# Designing a minibinder around an arginine on pyridoxamine 5'-phosphate oxidase

An arginine projects from a short helix near the N-terminus of pyridoxamine 5'-phosphate oxidase from Amycolatopsis. Its long side chain offers a binder both a positive tip to pair with and a hydrocarbon stem to lean on.

Target sequence: MSVPELRPLGPARCRALLASVPLGRLGFVHDGRPAIRPVNFTTADEAIWLRAGRNSWADRLDGRPVTFEADAYDPGGHTGWSVIVTGIATLTTDVETLAVQLGAGLRSWAPAPRDRLLRISIDRIEGRRLALRPDADDATESDAP

Starting minibinder, 70 residues: QLDIDKEKLTKFYEKYVEPKGNKKFNSDFKEVISEADDMSDKEFKHIALFLIKEFLNKEGMSFKDVFGDQ

Here is the predicted structure of the unmutated complex.
């Protein structure tokens, strides 16, 4: 039995935690199969934004449901967090217009206007505090028969 | 850079956020304030500043107008 999840996080903490890391994992279906891709991302306008090159895997995701995950773990403290987002991916083709509408933060992050952005709506956000080895359970990992 | 603790965030909420009546922001600020003792000072400051920035940006307000030259 794995260590129980100790503490779900409210949505405001989840959004703040997402904003604190630069890398996450995008989950999607590709050719009928589940896929996961590590991605650099930013948050703006209550959405997750990824840069997508021309003729990339992102071409097939427009309008599709996706999942997104980001986390951090502090090995010294044996604590961490994980945030999972479920939403719809929308491929943008006019990054310059969107960057003007969404403000300087997004424009600064996506400075190549010919690049496309994949926007992931935050339809559901769930987060958990990770406690991998609570004091009561640390000995059981080393006691395997 | 602002040194935000629970008392300062509560005062900001009561003065600027609660009167606007936006249910999402009210819920977000109450969540973080109620959980303040469950966070390190560093984590709390990060989250509090994130919320303040989200609110000010949405309302078209500047840090200077609210906090002065701090």
């Amino acid at each position: 039995m794995s260590v129980p999840e100790l503490r779900p996080l409210g949505p405001a903490r989840c959004r703040a935690l997402l904003a604190s890391v630069p890398l996450g994992r995008l989950g999607f279906v590709h050719d009928g199969r589940p896929a996961i891709r590590p991605v650099n991302f930013t948050t703006a306008d209550e959405a997750i934004w990824l840069r997508a090159g021309r003729n990339s895997w992102a071409d097939r995701l427009d309008g599709r449901p996706v999942t997104f995950e980001a986390d951090a773990y502090d090995p010294g403290g044996h604590t961490g967090w994980s945030v999972i987002v479920t939403g719809i991916a929308t491929l943008t083709t006019d990054v310059e217009t969107l960057a003007v509408q969404l403000g300087a933060g997004l424009r600064s992050w996506a400075p190549a206007p010919r690049d496309r952005l994949l926007r992931i709506s935050i339809d559901r956000i769930e987060g958990r505090r990770l406690a991998l080895r609570p004091d009561a359970d640390d000995a059981t990992e080393s006691d395997a028969p | 850079q602002l040194d935000i603790d629970k008392e300062k965030l509560t005062k900001f909420y009561e003065k600027y956020v609660e009167p606007k009546g936006n249910k999402k922001f009210n819920s977000d600020f109450k969540e973080v304030i109620s959980e303040a003792d469950d966070m390190s000072d560093k984590e709390f400051k990060h989250i509090a500043l994130f919320l303040i920035k989200e609110f000010l940006n949405k309302e078209g307000m500047s840090f200077k107008d609210v906090f002065g030259d701090q």

All structures and outcomes here are computed, with designs ranked by how their predicted interfaces score and nothing measured.

That arginine is R13. Its helix also carries the target's A12, R15, A16, L17, A19 and S20, with G10 in the preceding loop and R129 and E46 nearby. The binder faces this site with its second and third helices. Every change below is to the binder.

## The acidic side chains and the rim

The first candidate, V32A+E35K+E43N, ranks far worse than the starting design. Binder E35 and E43 both form salt bridges with target R13, and E43 also reaches R129, while V32 only grazes A12. The new sequence has no dependable predicted placement. Losing these acids and bringing a lysine toward R13 plausibly spoils the charge match.

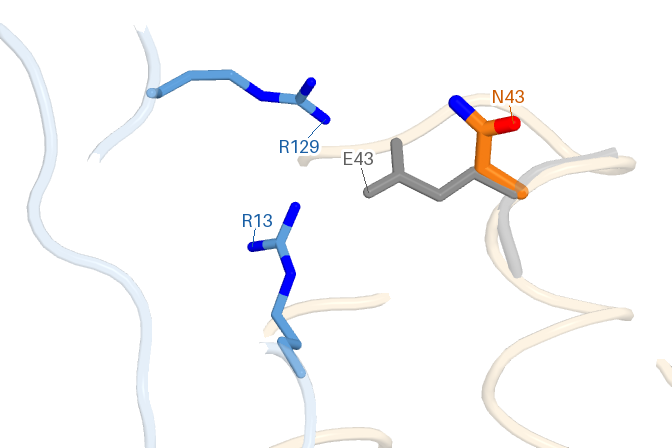
E43N is overlaid on the earlier pose near R13 and R129, with the old side chain gray, the new one orange and target residues blue. In every panel, a dashed line is a polar contact in that particular model; the text follows the consensus of the predictions, so the two can differ.

D28A+E35D+M39L also ranks far worse. Alanine cannot reproduce the salt bridge from D28 to target R15, aspartate shortens the reach of position 35, and leucine reshapes the side chain resting on R13. The modelled complex is too uncertain to show which matters most.

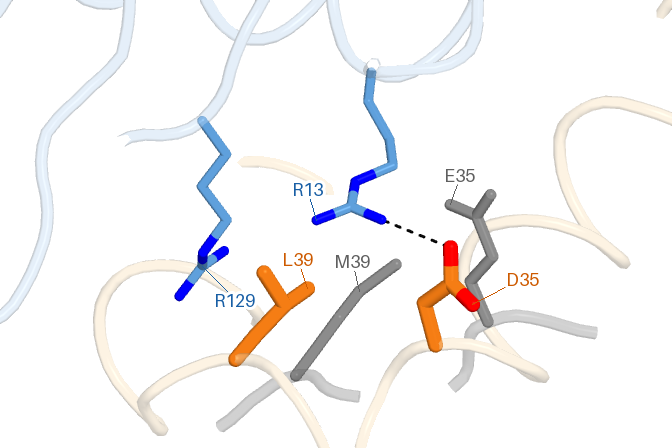
M39L and E35D are shown beside target R13 and R129.

With T10K+K24R+F63I, the ranking hardly moves. Binder positions 10 and 63 make no consistent target contact before or after. R24 keeps the salt bridge to target E46, losing both the lysine's packing there and its close approach to the like-charged R15. The starting design stays in place.

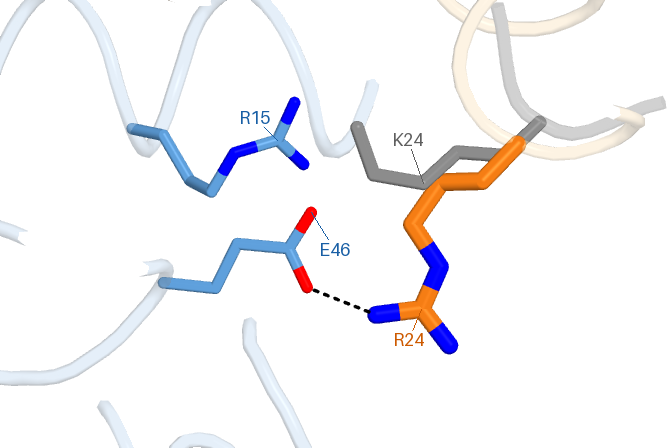
K24R is shown with target R15 and E46.

## The third helix against the target's alanines

L51M, on its own, ranks far worse. The leucine only brushes target A12 and R15, yet with methionine the binder cannot be placed reliably. Such light contacts do not explain so large an effect.

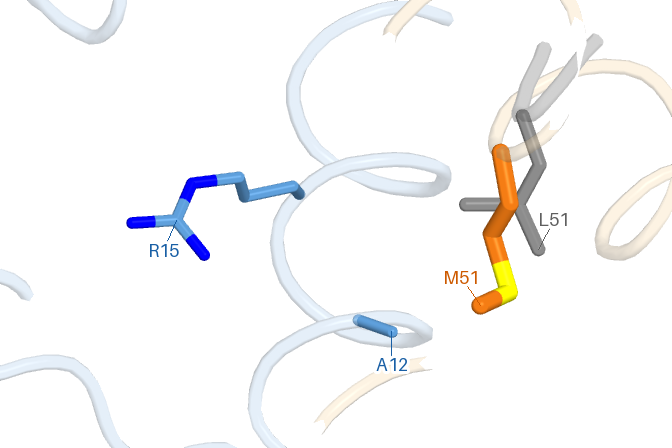
L51M is shown near target A12 and R15.

Next comes E35Y+F50V+L51I, which ranks far worse too. Tyrosine removes a charge partner of target R13, valine replaces the ring that covers R15, A16 and A19, and isoleucine alters the light touch on A12. No clear binding mode emerges. Small alanines leave room for a broad side chain, so valine may be too short at position 50.

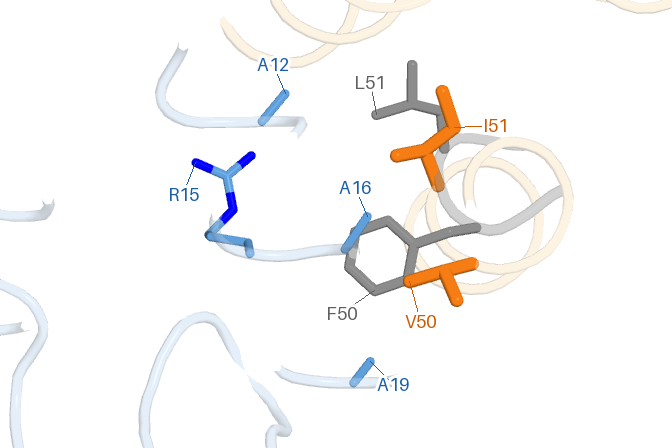
F50V and L51I are shown facing target A12, R15, A16 and A19.

The candidate E43Y+H46N+E54W ranks far below the starting design. It gives up the acids that pair with target R13 and R129 (E43) and with R15 (E54), and swaps a histidine skimming A16 and S20. Its position on the target is unresolved, and either lost charge or added bulk could be responsible.

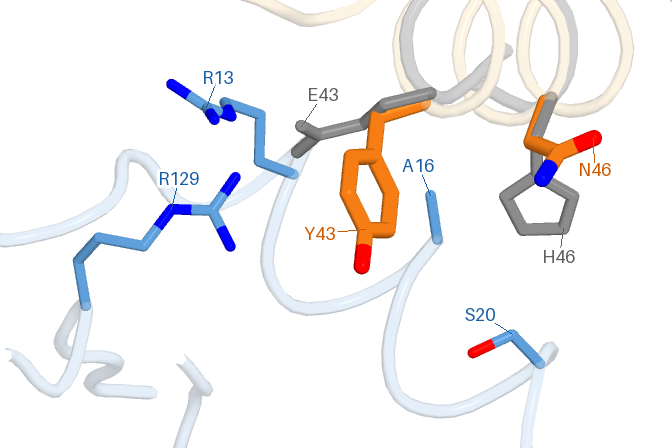
E43Y and H46N are overlaid on the earlier pose near target R13, A16, S20 and R129.

L51H ranks better and becomes the best design so far. Where leucine made only glancing contact, histidine packs against target A12 and hydrogen-bonds to its backbone. This lone change deserves the credit. The likely reason is that the ring combines a close fit with a polar nitrogen, which neither leucine nor methionine can offer.

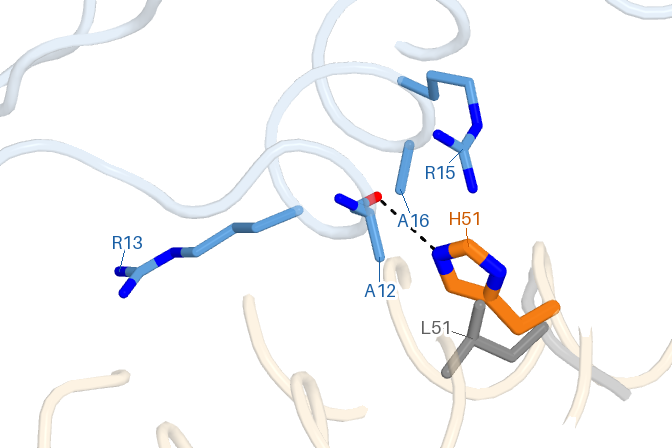
L51H is shown with target A12, R13, R15 and A16.

## Around R13 and the start of its helix

On the H51 design, E31A+E35D+D38E ranks far worse. Before the change, binder E31 lies against target G10, P11 and A12 and hydrogen-bonds to the backbone of A12 and R13. A helix's first turn has free backbone NH groups, well suited to a carboxylate. Alanine retains only a faint touch on A12.

D35 still pairs with R13 but loses the hydrogen bond to G10, E38 pairs with R13 in place of target R7, and binder I47 slips off R13. Charge pairing with R13 thus survives, suggesting that it cannot replace the backbone contacts.

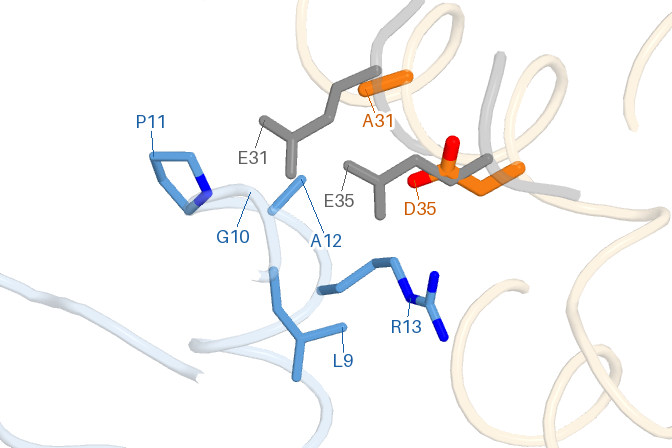
E31A and E35D are shown along target L9, G10, P11, A12 and R13.

The single change E43R ranks worse. It exchanges a salt bridge with target R13 for packing on L17 and a hydrogen bond to the backbone of A144. Binder E35 and D38 gain contacts with R13, and D38 with R129, but apparently these do not offset a positive charge placed in an arginine-rich patch.

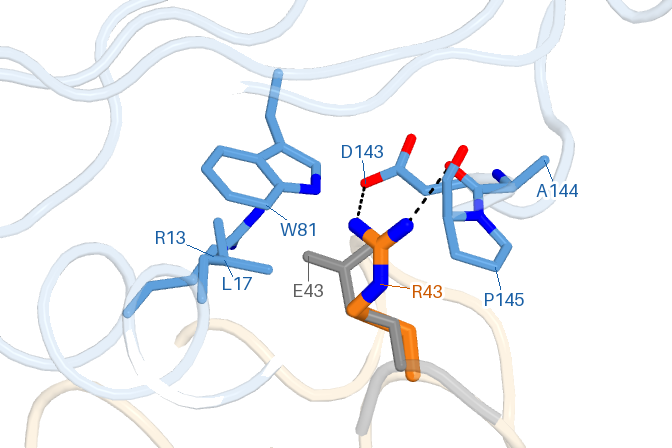
E43R is shown among target R13, L17, W81 and A144.

K6P+M39N+E54Q ranks better, and all three changes go forward. Binder position 6 stays clear of the target, and position 54, by now only just reaching target E46, does the same as glutamine. N39 trades methionine's packing on R13 for hydrogen bonds to R13 and R129.

Binder E35 and D38 also settle against R13, with D38 forming a salt bridge, while E43 loses its own and K24 stops packing on target E46. The reorganized network may explain the gain, though no one change can be credited.

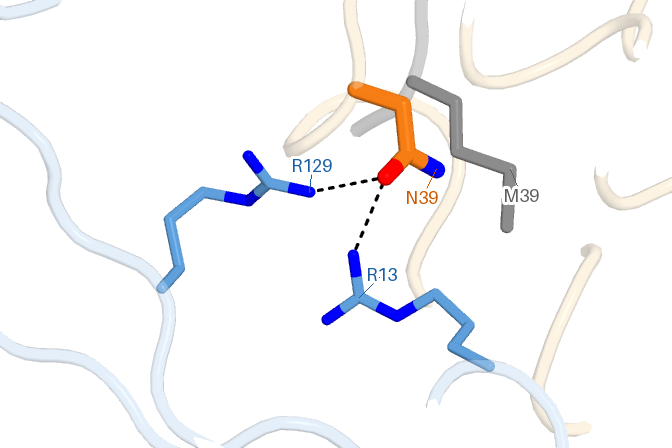
M39N is shown beside target R13 and R129.

E31M+E35S+H46D ranks far worse than this new best. It replaces both glutamates that grip the target backbone from G10 to R13, along with a histidine that now hydrogen-bonds to A16 and rests on S20. The prediction finds no convincing arrangement. Methionine cannot cap a helix as a carboxylate does, and serine is probably too short to stand in for E35.

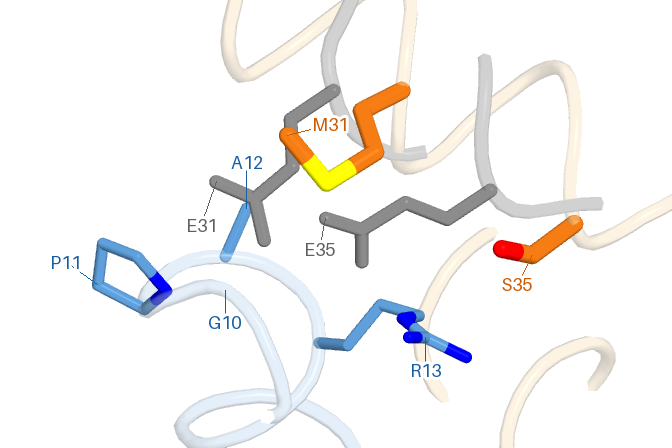
E31M and E35S are overlaid on the earlier pose at target G10, P11, A12 and R13.

## Along the helix face to S20

N39M+H46Y+I47V ranks better and is adopted as the best design so far. Y46 packs against both target A16 and S20 and hydrogen-bonds to the backbone of each, extending what histidine did. The smaller V47 keeps R13 and A16 but lets go of L17. The restored M39 leans on R13 again, and binder E43 regains its salt bridge there. E35 and D38 cease packing on R13, though D38 adds a backbone hydrogen bond with it.

Tyrosine's wider coverage is an attractive explanation, but it is not tested alone. Evidently N39 is not required for a good ranking.

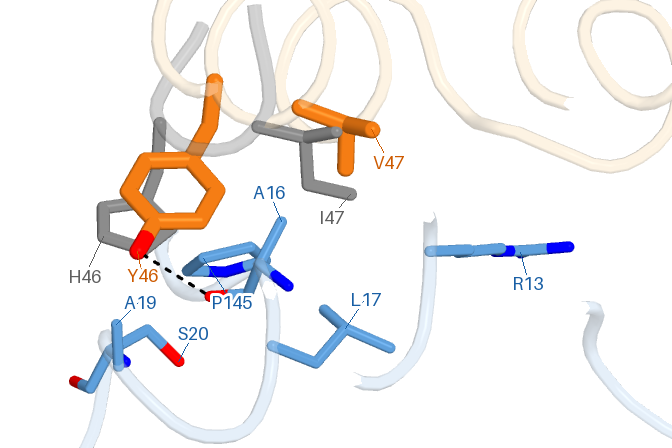
H46Y and I47V are shown against target R13, A16, L17, A19 and S20.

For D28T+K42N+F50I, the ranking is far worse. T28 turns the salt bridge with target R15 into a hydrogen bond and no longer packs on A12. I50 keeps A16 and A19 but loses R15, while position 42 stays off the target. Binder H51 picks up R15, yet E31 loses P11 and the R13 backbone. A looser hold on R15 may be unsettling the neighbouring contacts.

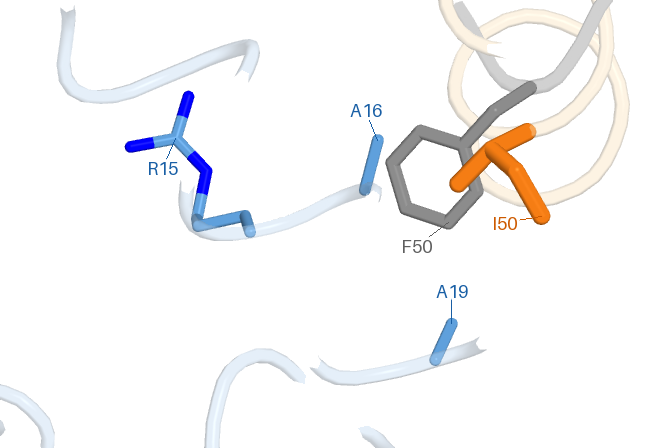
F50I is shown facing target R15, A16 and A19.

## The second helix and the loop after it

K24E+E31V+E35G ranks far worse. Position 24 reverses its charge opposite target E46, its salt-bridge partner. Valine and glycine lack the carboxylates that bond to the target backbone and pair with R13, and glycine also tends to weaken a helix. The modelled placement becomes unreliable, possibly for several of these reasons.

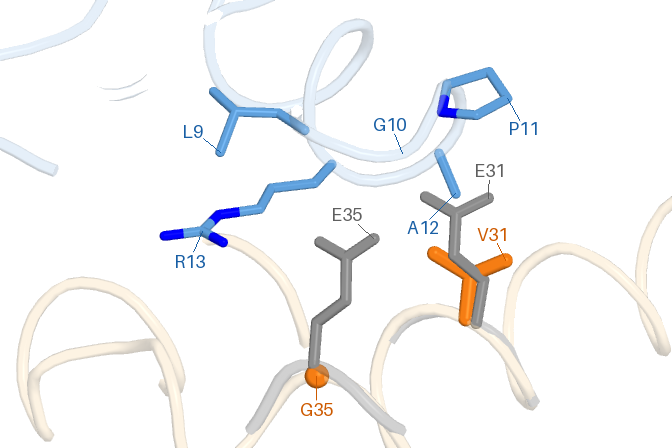
E31V and E35G are overlaid on the earlier pose along target L9 to R13.

The combination D28T+E35Y+D38Y likewise ranks far worse. D28 pairs with target R15, and E35 and D38 with R13. With neutral side chains in their place, no well-defined complex is predicted. Tyrosine rings can stack on arginine, but here they do not appear to substitute for the acids.

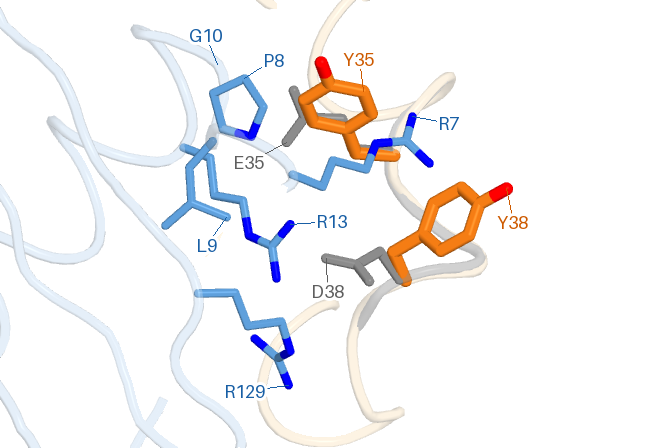
D38Y and E35Y are overlaid on the earlier pose near target R7, G10, R13 and R129.

D28Y+M39Q+K42Y ranks far worse. It removes the salt bridge to target R15, makes the side chain lying on R13 polar, and adds a ring at a position with no regular contact. Where this binder sits is uncertain. Since polar asparagine is tolerated at 39 in an earlier design, suspicion falls more on position 28, without proof.

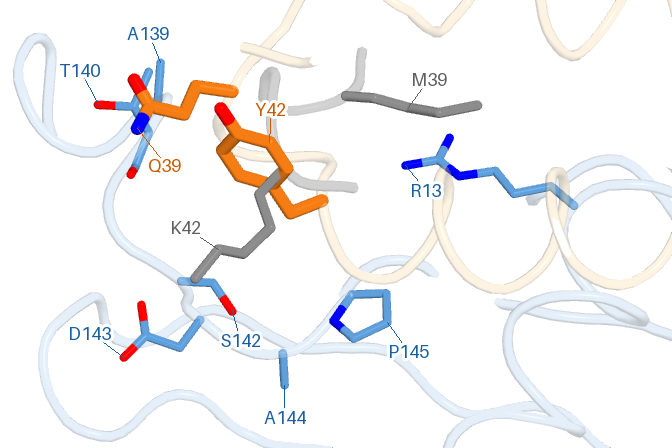
K42Y and M39Q are overlaid on the earlier pose near target R13 and the tail from A139 to P145.

## The whole interface

The best design overall carries K6P+H46Y+I47V+L51H+E54Q. It ranks far better than the start, and its interface is predicted with confidence.

Final sequence: QLDIDPEKLTKFYEKYVEPKGNKKFNSDFKEVISEADDMSDKEFKYVALFHIKQFLNKEGMSFKDVFGDQ

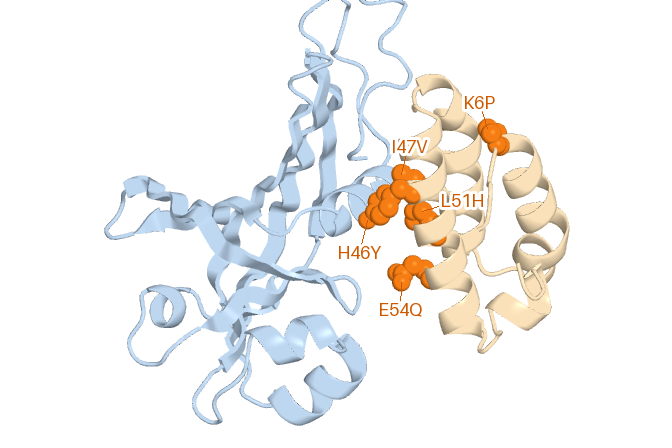
The final complex has the target in pale blue, the binder in pale orange and side chains that differ from the start as orange spheres.

The predictions favor acids around the target's arginines: binder E35, D38 and E43 at R13, E43 also at R129, and D28 at R15. They also favor glutamates at 31 and 35 that reach the backbone at the start of the target helix. Every candidate altering 28, 31 or 35 ranks far worse, though always with other changes alongside.

Along the helix face, they favor rings: F50 over target R15, A16 and A19, and the hydrogen-bonding H51 at A12 and Y46 at A16 and S20. Binder V47 and M39 supply nonpolar packing on R13, with asparagine also workable at 39, and lysine or arginine at 24 meets target E46.

On this computed evidence, avoid arginine at 43 and methionine at 51, and be wary of shrinking F50 or of shortening or neutralizing the acids on the second helix.